# Antibody Fv design against a bacterial cupin type-2 domain-containing protein

Target sequence: MIGKFMLSAETPQETLDWGKLKWMSNPPATGAGQLTVIEVSLAPGHGHDFHKHPDQEEVIYCVAGKVEQWLGEEKREMGPGDSVFIGADVVHATFNVGDHDATLLAILGPCVGEMGYEIEDVADQAPWNGLR

Starting Fv: VH: QVQLVQSGAEVKKPGASVKVSCKAFGYTFRYNKMHWVRQAPGQGLEWVGWILPNVGLTRYAQKFQGRVTMTRDTSISTAYMELSRLRSDDTAVYYCARGNGFYNRFLDSWGQGTMVTVSS VL: DIQMTQSPSSVSASVGDRVTIACQASQYISKSLNWYQQRPGKAPQLLIYKASNLASGVPSRFSGSGSGTDFTLTINSLQPEDFATYYCQQSHGSKFTFGGGTKLEIK

Here is the predicted structure of the unmutated complex.
């Protein structure tokens, strides 16, 4: 397969209690093996709590809005055009601290699992459960 | 249904190598890690490592680093584990087991095991 | 590598008893802890994942608990078919480690 256009209206979407995900590329959507690309929408006051990807690197790029981005125990505010590189197995979290929806592009590689996305939730473990 | 079918028993001399195969059925082979776990007679389970068939990425327990090589052939949905410079204490049943990769990082399907006997 | 210590190494109990098996990790692993049952002559089978979630088809007399470094497997109202060896296994990060096992013998 040489490639596939992923137009927004036709892109697979999943709604979670913390946000909406559009799978722009992953094994089901495109047959990808190297890159998982997710457009993430966070409503004000929502976020993805502390977690990690044991065998995937990640970049999170802020498309719109304002987020509090954690990298390990450090945090920075990110707005449009800002990004963070997250090494494999590094704990991180992203929270919308603005008044409007935040839109992020999450890029992970390699694809792991049938969805191309491997996650370990650590939000209930010290120190993560005490940082906010 | 997920099924993992392993190659037959092997008898080897010290210093030789052994290559065990594990053919996968009933799921998309290339995206799930394939783990290898061994069990010496009368002993507990010992994790050897995994391969991610998609890209050939491997991780090995430190004890086996330098002696184990995990490979795969995605065209026939088969994973391989090769252990070199065999010693008598490598005598064990070797299992392959599928890692479930999304949320739940556990070994949910196991092969039948392959007995490898190392004796002079 | 993360070390997993199981205790006891073996236990004898009667049908109907409650049995508790302990597993301790050498570092914090949150709830990244699984339990497996291995019947004699068989491959291991998943029993509990993520410390406390029963795998499909596992009877409700099995339960798991714990977080951090200390975990337990409890079997309520022990049945004859529960004679087996039980292993904990940490799934924290990229590499896995098994505990040494606990052999459960029915008296």
């Amino acid at each position: 397969m040489i490639g596939k256009f992923m137009l927004s209206a036709e892109t697979p979407q999943e709604t979670l209690d913390w946000g909406k995900l559009k799978w722009m590329s992953n094994p089901p959507a495109t047959g990808a093996g190297q890159l998982t690309v997710i457009e993430v929408s966070l409503a004000p006051g929502h976020g993805h709590d502390f977690h990690k990807h044991p065998d995937q690197e990640e970049v999170i790029y802020c498309v719109a809005g304002k987020v509090e981005q954690w990298l390990g125990e450090e945090k920075r505010e990110m707005g449009p055009g800002d990004s963070v590189f997250i090494g494999a197995d590094v704990v991180h979290a992203t929270f919308n601290v603005g008044d409007h929806d935040a839109t992020l592009l999450a890029i992970l590689g390699p694809c792991v699992g049938e969805m191309g996305y491997e996650i370990e939730d650590v939000a209930d473990q010290a120190p993560w459960n005490g940082l906010r | 249904q997920v099924q993992l079918v392993q190659s037959g028993a092997e008898v080897k001399k010290p210093g030789a190598s052994v290559k065990v195969s594990c053919k996968a059925f009933g799921y998309t082979f290339r995206y799930n890690k394939m783990h290898w776990v061994r069990q010496a007679p009368g002993q507990g389970l010992e994790w050897v490592g995994w391969i991610l068939p998609n890209v050939g990425l491997t991780r090995y327990a430190q004890k086996f680093q330098g002696r184990v090589t995990m490979t795969r052939d995605t065209s026939i949905s088969t994973a391989y584990m090769e252990l070199s410079r065999l010693r008598s204490d490598d005598t064990a049943v070797y299992y392959c087991a599928r890692g479930n990769g999304f949320y739940n990082r556990f070994l949910d399907s196991w092969g039948q095991g392959t007995m490898v006997t190392v004796s002079s | 590598d993360i070390q997993m210590t199981q205790s006891p190494s073996s236990v004898s109990a009667s049908v109907g008893d409650r049995v508790t098996i302990a597993c301790q990790a050498s570092q914090y692993i949150s709830k990244s802890l699984n339990w497996y049952q291995q019947r004699p002559g068989k491959a291991p089978q998943l029993l509990i994942y993520k410390a406390s979630n029963l795998a499909s088809g596992v009877p409700s007399r099995f339960s798991g608990s714990g977080s951090g470094t200390d975990f337990t497997l409890t079997i309520n109202s022990l049945q004859p078919e529960d004679f087996a060896t039980y292993y904990c296994q940490q799934s924290h990060g990229s590499k896995f480690t098994f505990g040494g096992g606990t052999k459960l013998e029915i008296k």

HC and LC mark the binder's heavy and light chains, and residues without a prefix belong to the target. Numbering is sequential along each chain. All structures and outcomes are computed, with no experiment behind them.

The site is mostly loop. In the starting design, the HC rests against P27, G31–G33 and the stretch from P110 to I119, while HC K33 and HC R105 pair with an acidic patch of D55, E118 and E120. The LC reaches D55, E120, D124 and Q125. Each variant is built on the reference, meaning the best design so far.

Variant 1. HC R59K+Y103W+R105N. HC R59 grazes D55, HC Y103 lies against I119, and HC R105 forms salt bridges with E118 and E120. Introduced into the reference, these mutations produce a large loss in predicted binding and are dropped. The complex cannot be modelled reliably. Losing the salt bridges may contribute, but no mutation is tested alone.

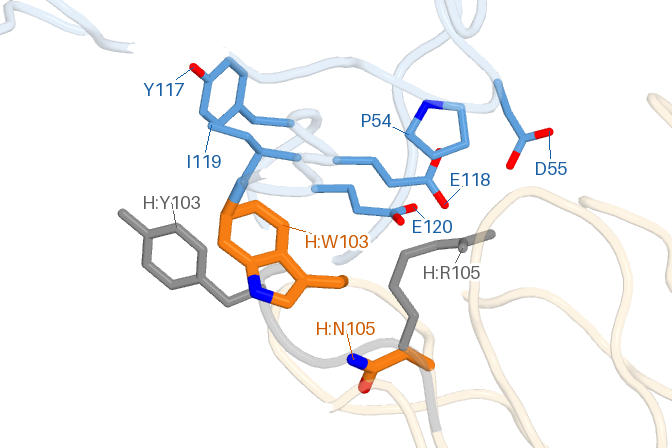
HC Y103W+R105N near E118, I119 and E120, with old side chains gray, new ones orange and target residues blue. These views use one predicted model apiece and draw its polar contacts as dashes; the text counts only contacts that most of the models share.

Variant 2. HC L52F. The leucine lightly touches P110, C111 and V112. The mutation is expected to lower affinity sharply and is not kept. No dependable pose emerges, possibly because a rigid ring is too large for the space beside this loop.

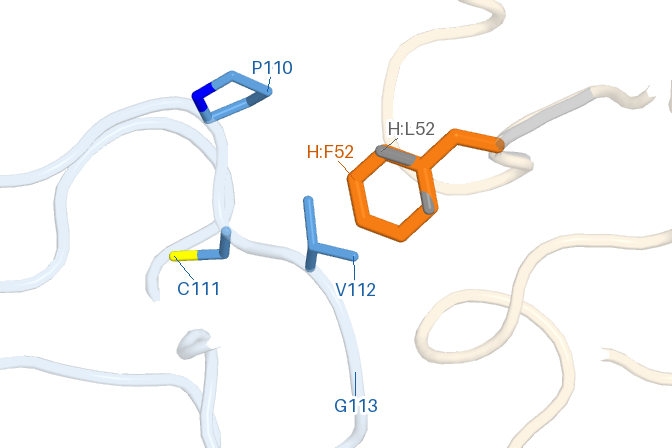
HC L52F laid onto the reference pose, beside P110–G113.

Variant 3. HC N54D + LC I29L+S32R. HC N54 hydrogen-bonds to the backbone of G33 and C111, and LC S32 to E120; LC I29 has no stable contact. The variant is predicted to perform far worse than the reference, which stands. Its placement is uncertain. Aspartate cannot donate hydrogen bonds as asparagine does, and arginine may crowd a serine-sized space, so either could be responsible.

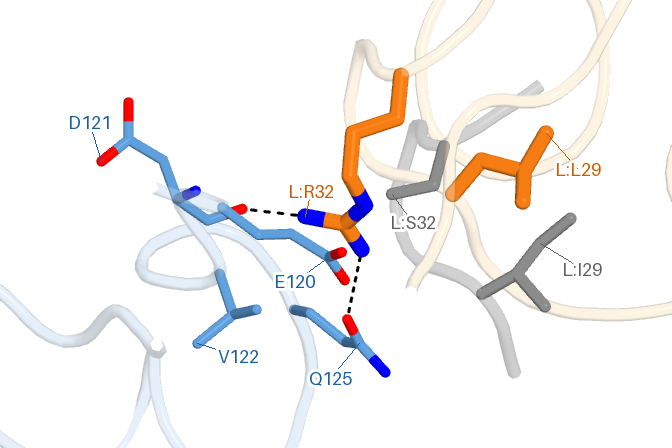
LC I29L+S32R near E120, V122 and Q125.

Variant 4. HC G101A+Y103E+R105I. HC G101 skims Y117–I119, HC Y103 rests on I119, and HC R105 pairs with E118 and E120. Modelled with the target, the variant seems about equal as a binder, so the reference stays. The alanine sits against V112 and E118, the glutamate only brushes I119, and the isoleucine leans on E118. New packing may offset the lost salt bridges.

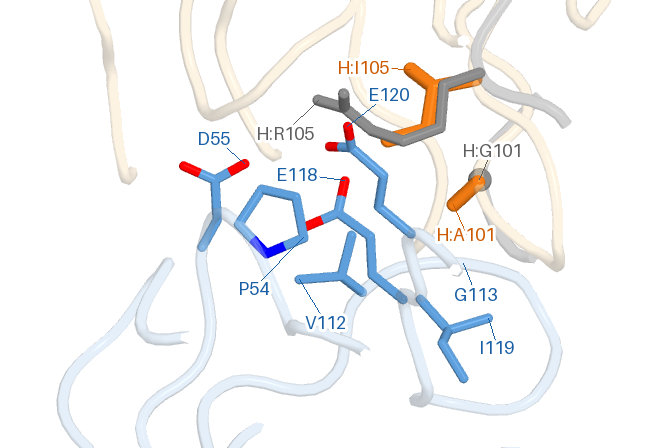
HC G101A+R105I near V112, E118 and E120.

Variant 5. HC F102G+Y103E. HC F102 lies against M115 and Y117, and HC Y103 against I119. The pair produces a gain in predicted binding and enters the reference. HC G102 makes backbone-to-backbone hydrogen bonds with Y117 and I119, HC E103 keeps the I119 contact, and HC R105 adds packing against E118. Removing the ring plausibly lets the main chains meet, although neither mutation is isolated.

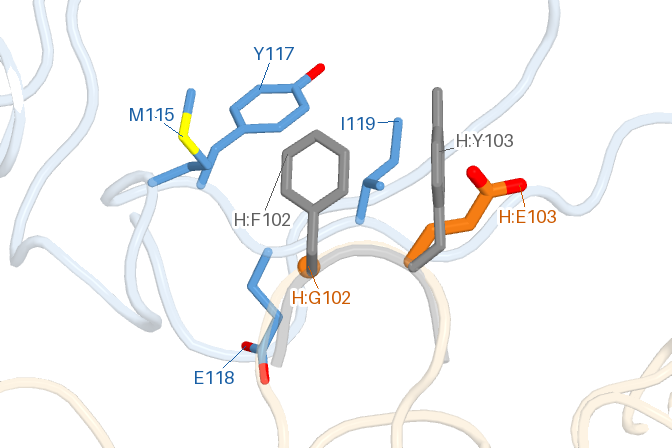
HC F102G+Y103E beside M115, Y117 and I119.

Variant 6. HC W50R. The tryptophan rests against D55. This mutation is expected to lower affinity greatly and is dropped. The arginine forms a salt bridge with D55, but the hydrogen bonds from LC S94 to D55 and from HC G102 to Y117 disappear. The ring probably supports the surrounding interface in a way that an extra charge pair cannot.

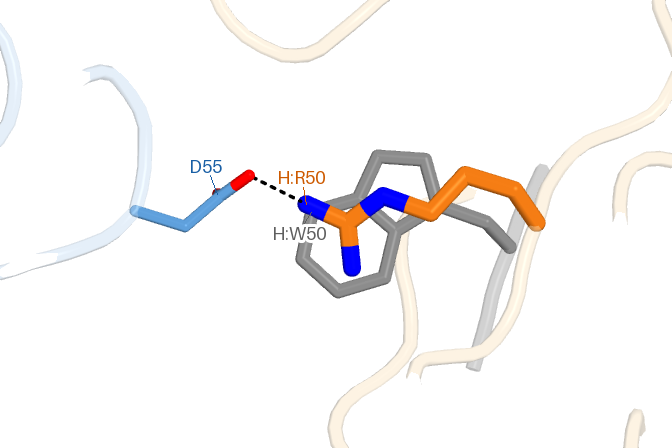
HC W50R beside D55.

Variant 7. LC H92S. The histidine hydrogen-bonds to K52 and E120 and presses against the latter. The variant is predicted to outperform the reference and replaces it. The serine retains the E120 hydrogen bond, LC S30 gains contact with Q125, and HC Y31 trades packing on A32 for G113. A smaller donor may let the interface settle more comfortably.

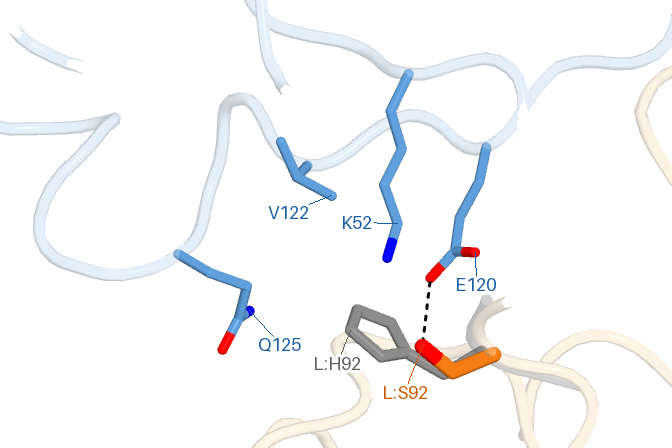
LC H92S near K52 and E120.

Variant 8. HC L52Y. The leucine still only brushes P110–V112. Modelled in complex, the variant seems a much weaker binder and is discarded. It has no reliable pose. As with phenylalanine, the likely problem is aromatic bulk, which the hydroxyl does not make up for.

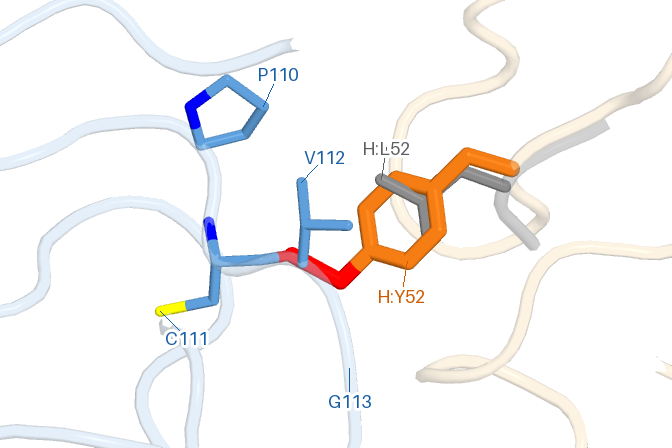
HC L52Y beside P110–G113.

Variant 9. LC F96Y. The phenylalanine has no persistent target contact. The mutation produces essentially no change in predicted binding and is not carried forward. Tyrosine does not engage the target either, which may explain the result, although LC S30 loses its contact with Q125.

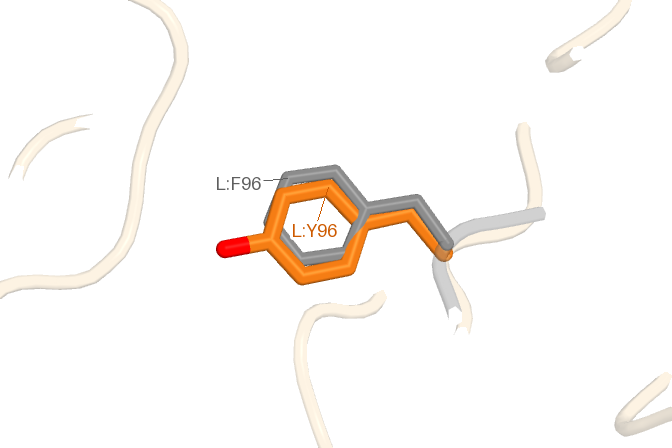
LC F96Y, with no target residue close enough to draw.

Variant 10. HC R59Y + LC S30R+S92E. HC R59 now forms a salt bridge with D55, LC S30 touches Q125, and LC S92 hydrogen-bonds to E120. The set is expected to lower affinity sharply and is dropped. LC R30 gains hydrogen bonds to Q125 and the D121 backbone, but HC Y59 loses hold of D55, LC E92 sits close to E120, and LC S32 loses its E120 bond. Charge repulsion and the missing salt bridge probably outweigh the gains.

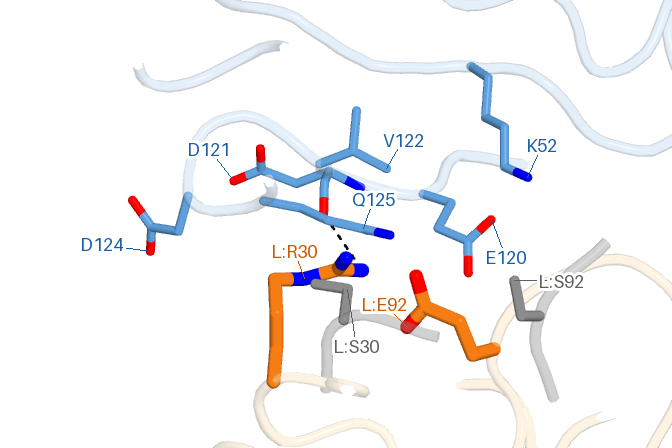
LC S30R+S92E near E120, D121 and Q125.

Variant 11. HC R30T+Y31F+D108P. HC R30 hydrogen-bonds to the G31 backbone. HC Y31 bonds to the backbone of G31, A32 and G113 and lies against P27 and G113, while HC D108 has no stable contact. The variant is predicted to perform on par with the reference, which stays. HC F31 keeps the packing and the main-chain bond to G113; the threonine and proline do not engage the target. The lost bonds to G31 and A32 seem dispensable in this combination.

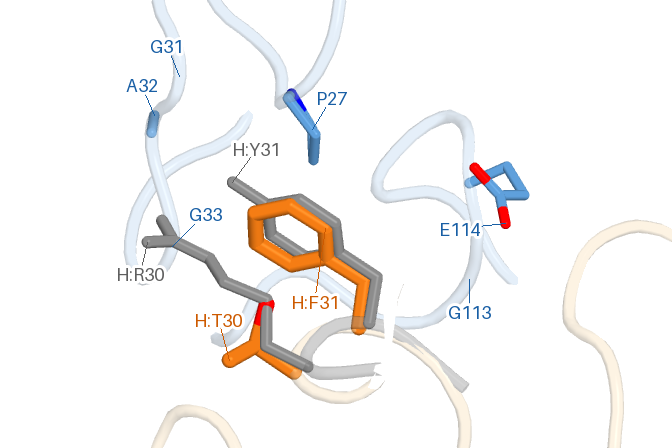
HC R30T+Y31F near P27, G31, A32 and G113.

Variant 12. HC N32H+N100M+G101A. HC N32 grazes G113 and E114, HC G101 grazes G113, and HC N100 makes no lasting contact. In the modelled complex, the variant seems a stronger binder and becomes the reference. HC H32 rests on E114, HC A101 on V112 and HC L52 on P110, while HC M100 remains unengaged. A snugger fit along this loop is the likely reason, but the credit cannot be divided.

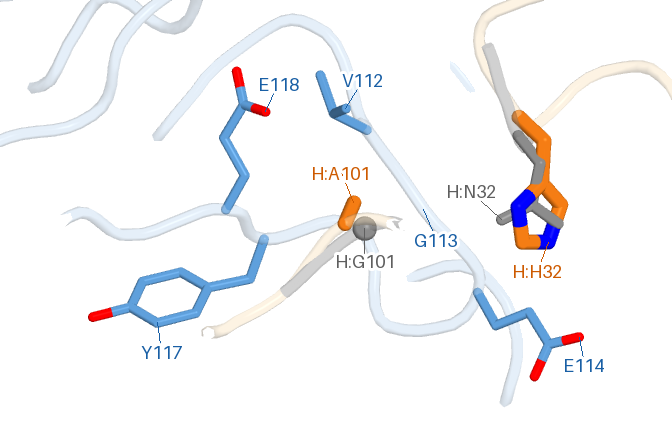
HC N32H+G101A beside V112, G113 and E114.

Variant 13. LC Y28R. The tyrosine lies against Q125. Introduced into the reference, the mutation leaves predicted binding about the same and is not kept. Arginine also lies against Q125, suggesting that either large side chain can supply this contact.

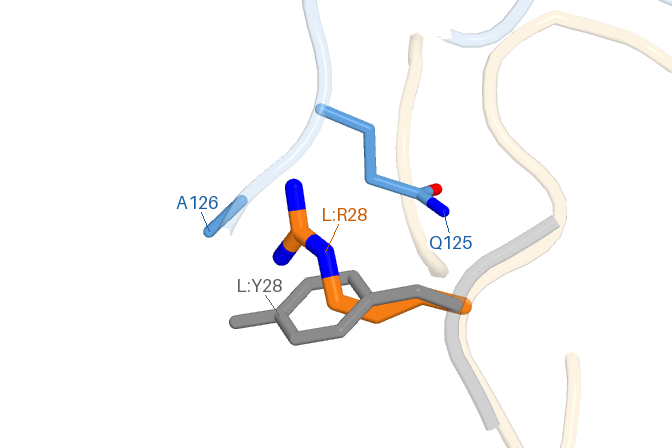
LC Y28R beside Q125 and A126.

Variant 14. HC G102V + LC S91F. The glycine backbone bonds to Y117 and I119, and the serine just reaches E120. The pair is expected to lower affinity greatly and is dropped. HC V102 loses those bonds and merely brushes I119, while LC F91 still only grazes E120. HC E103 also lets go of I119, and LC S92 of E120. Branched valine may obstruct the backbone pairing, though the phenylalanine could share the blame.

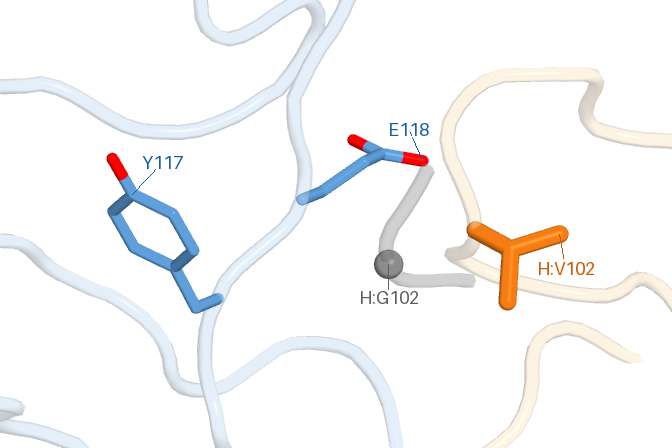
HC G102V beside Y117 and E118.

The best design is variant 12, which carries HC N32H+N100M+G101A+F102G+Y103E and LC H92S. It is predicted to bind far better than the starting Fv, and its interface is modelled with confidence.

Final Fv: VH: QVQLVQSGAEVKKPGASVKVSCKAFGYTFRYHKMHWVRQAPGQGLEWVGWILPNVGLTRYAQKFQGRVTMTRDTSISTAYMELSRLRSDDTAVYYCARGMAGENRFLDSWGQGTMVTVSS VL: DIQMTQSPSSVSASVGDRVTIACQASQYISKSLNWYQQRPGKAPQLLIYKASNLASGVPSRFSGSGSGTDFTLTINSLQPEDFATYYCQQSSGSKFTFGGGTKLEIK

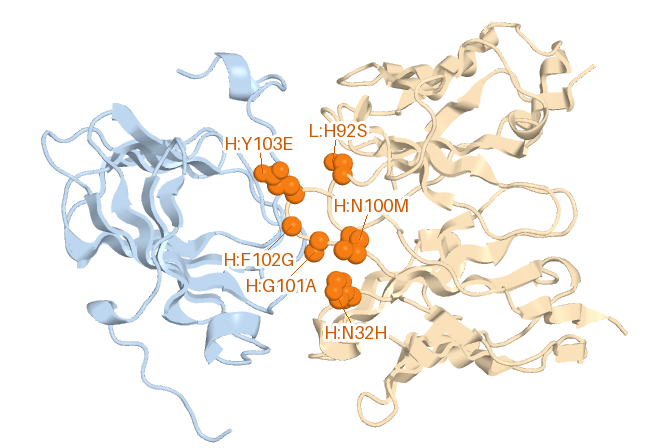
The final complex, with the target pale blue, the binder pale orange and side chains that differ from the start as orange spheres.

The predictions favor a close fit along P110–I119: glycine at HC 102 for backbone pairing, alanine at HC 101 against V112, histidine at HC 32 against E114, and leucine at HC 52 against P110. The glycine, alanine and histidine are supported only as parts of combinations. A ring at HC 31, whether tyrosine or phenylalanine, covers P27.

At the acidic patch, they favor keeping HC W50, HC K33 and HC R59 around D55, with small hydrogen-bond donors at LC 32, 92 and 94. HC R105 pairs with E118 and E120, although packing may be able to stand in for it. They disfavor aromatics at HC 52 and arginine at HC 50 and, less certainly, an acid at LC 92 or a branched side chain at HC 102.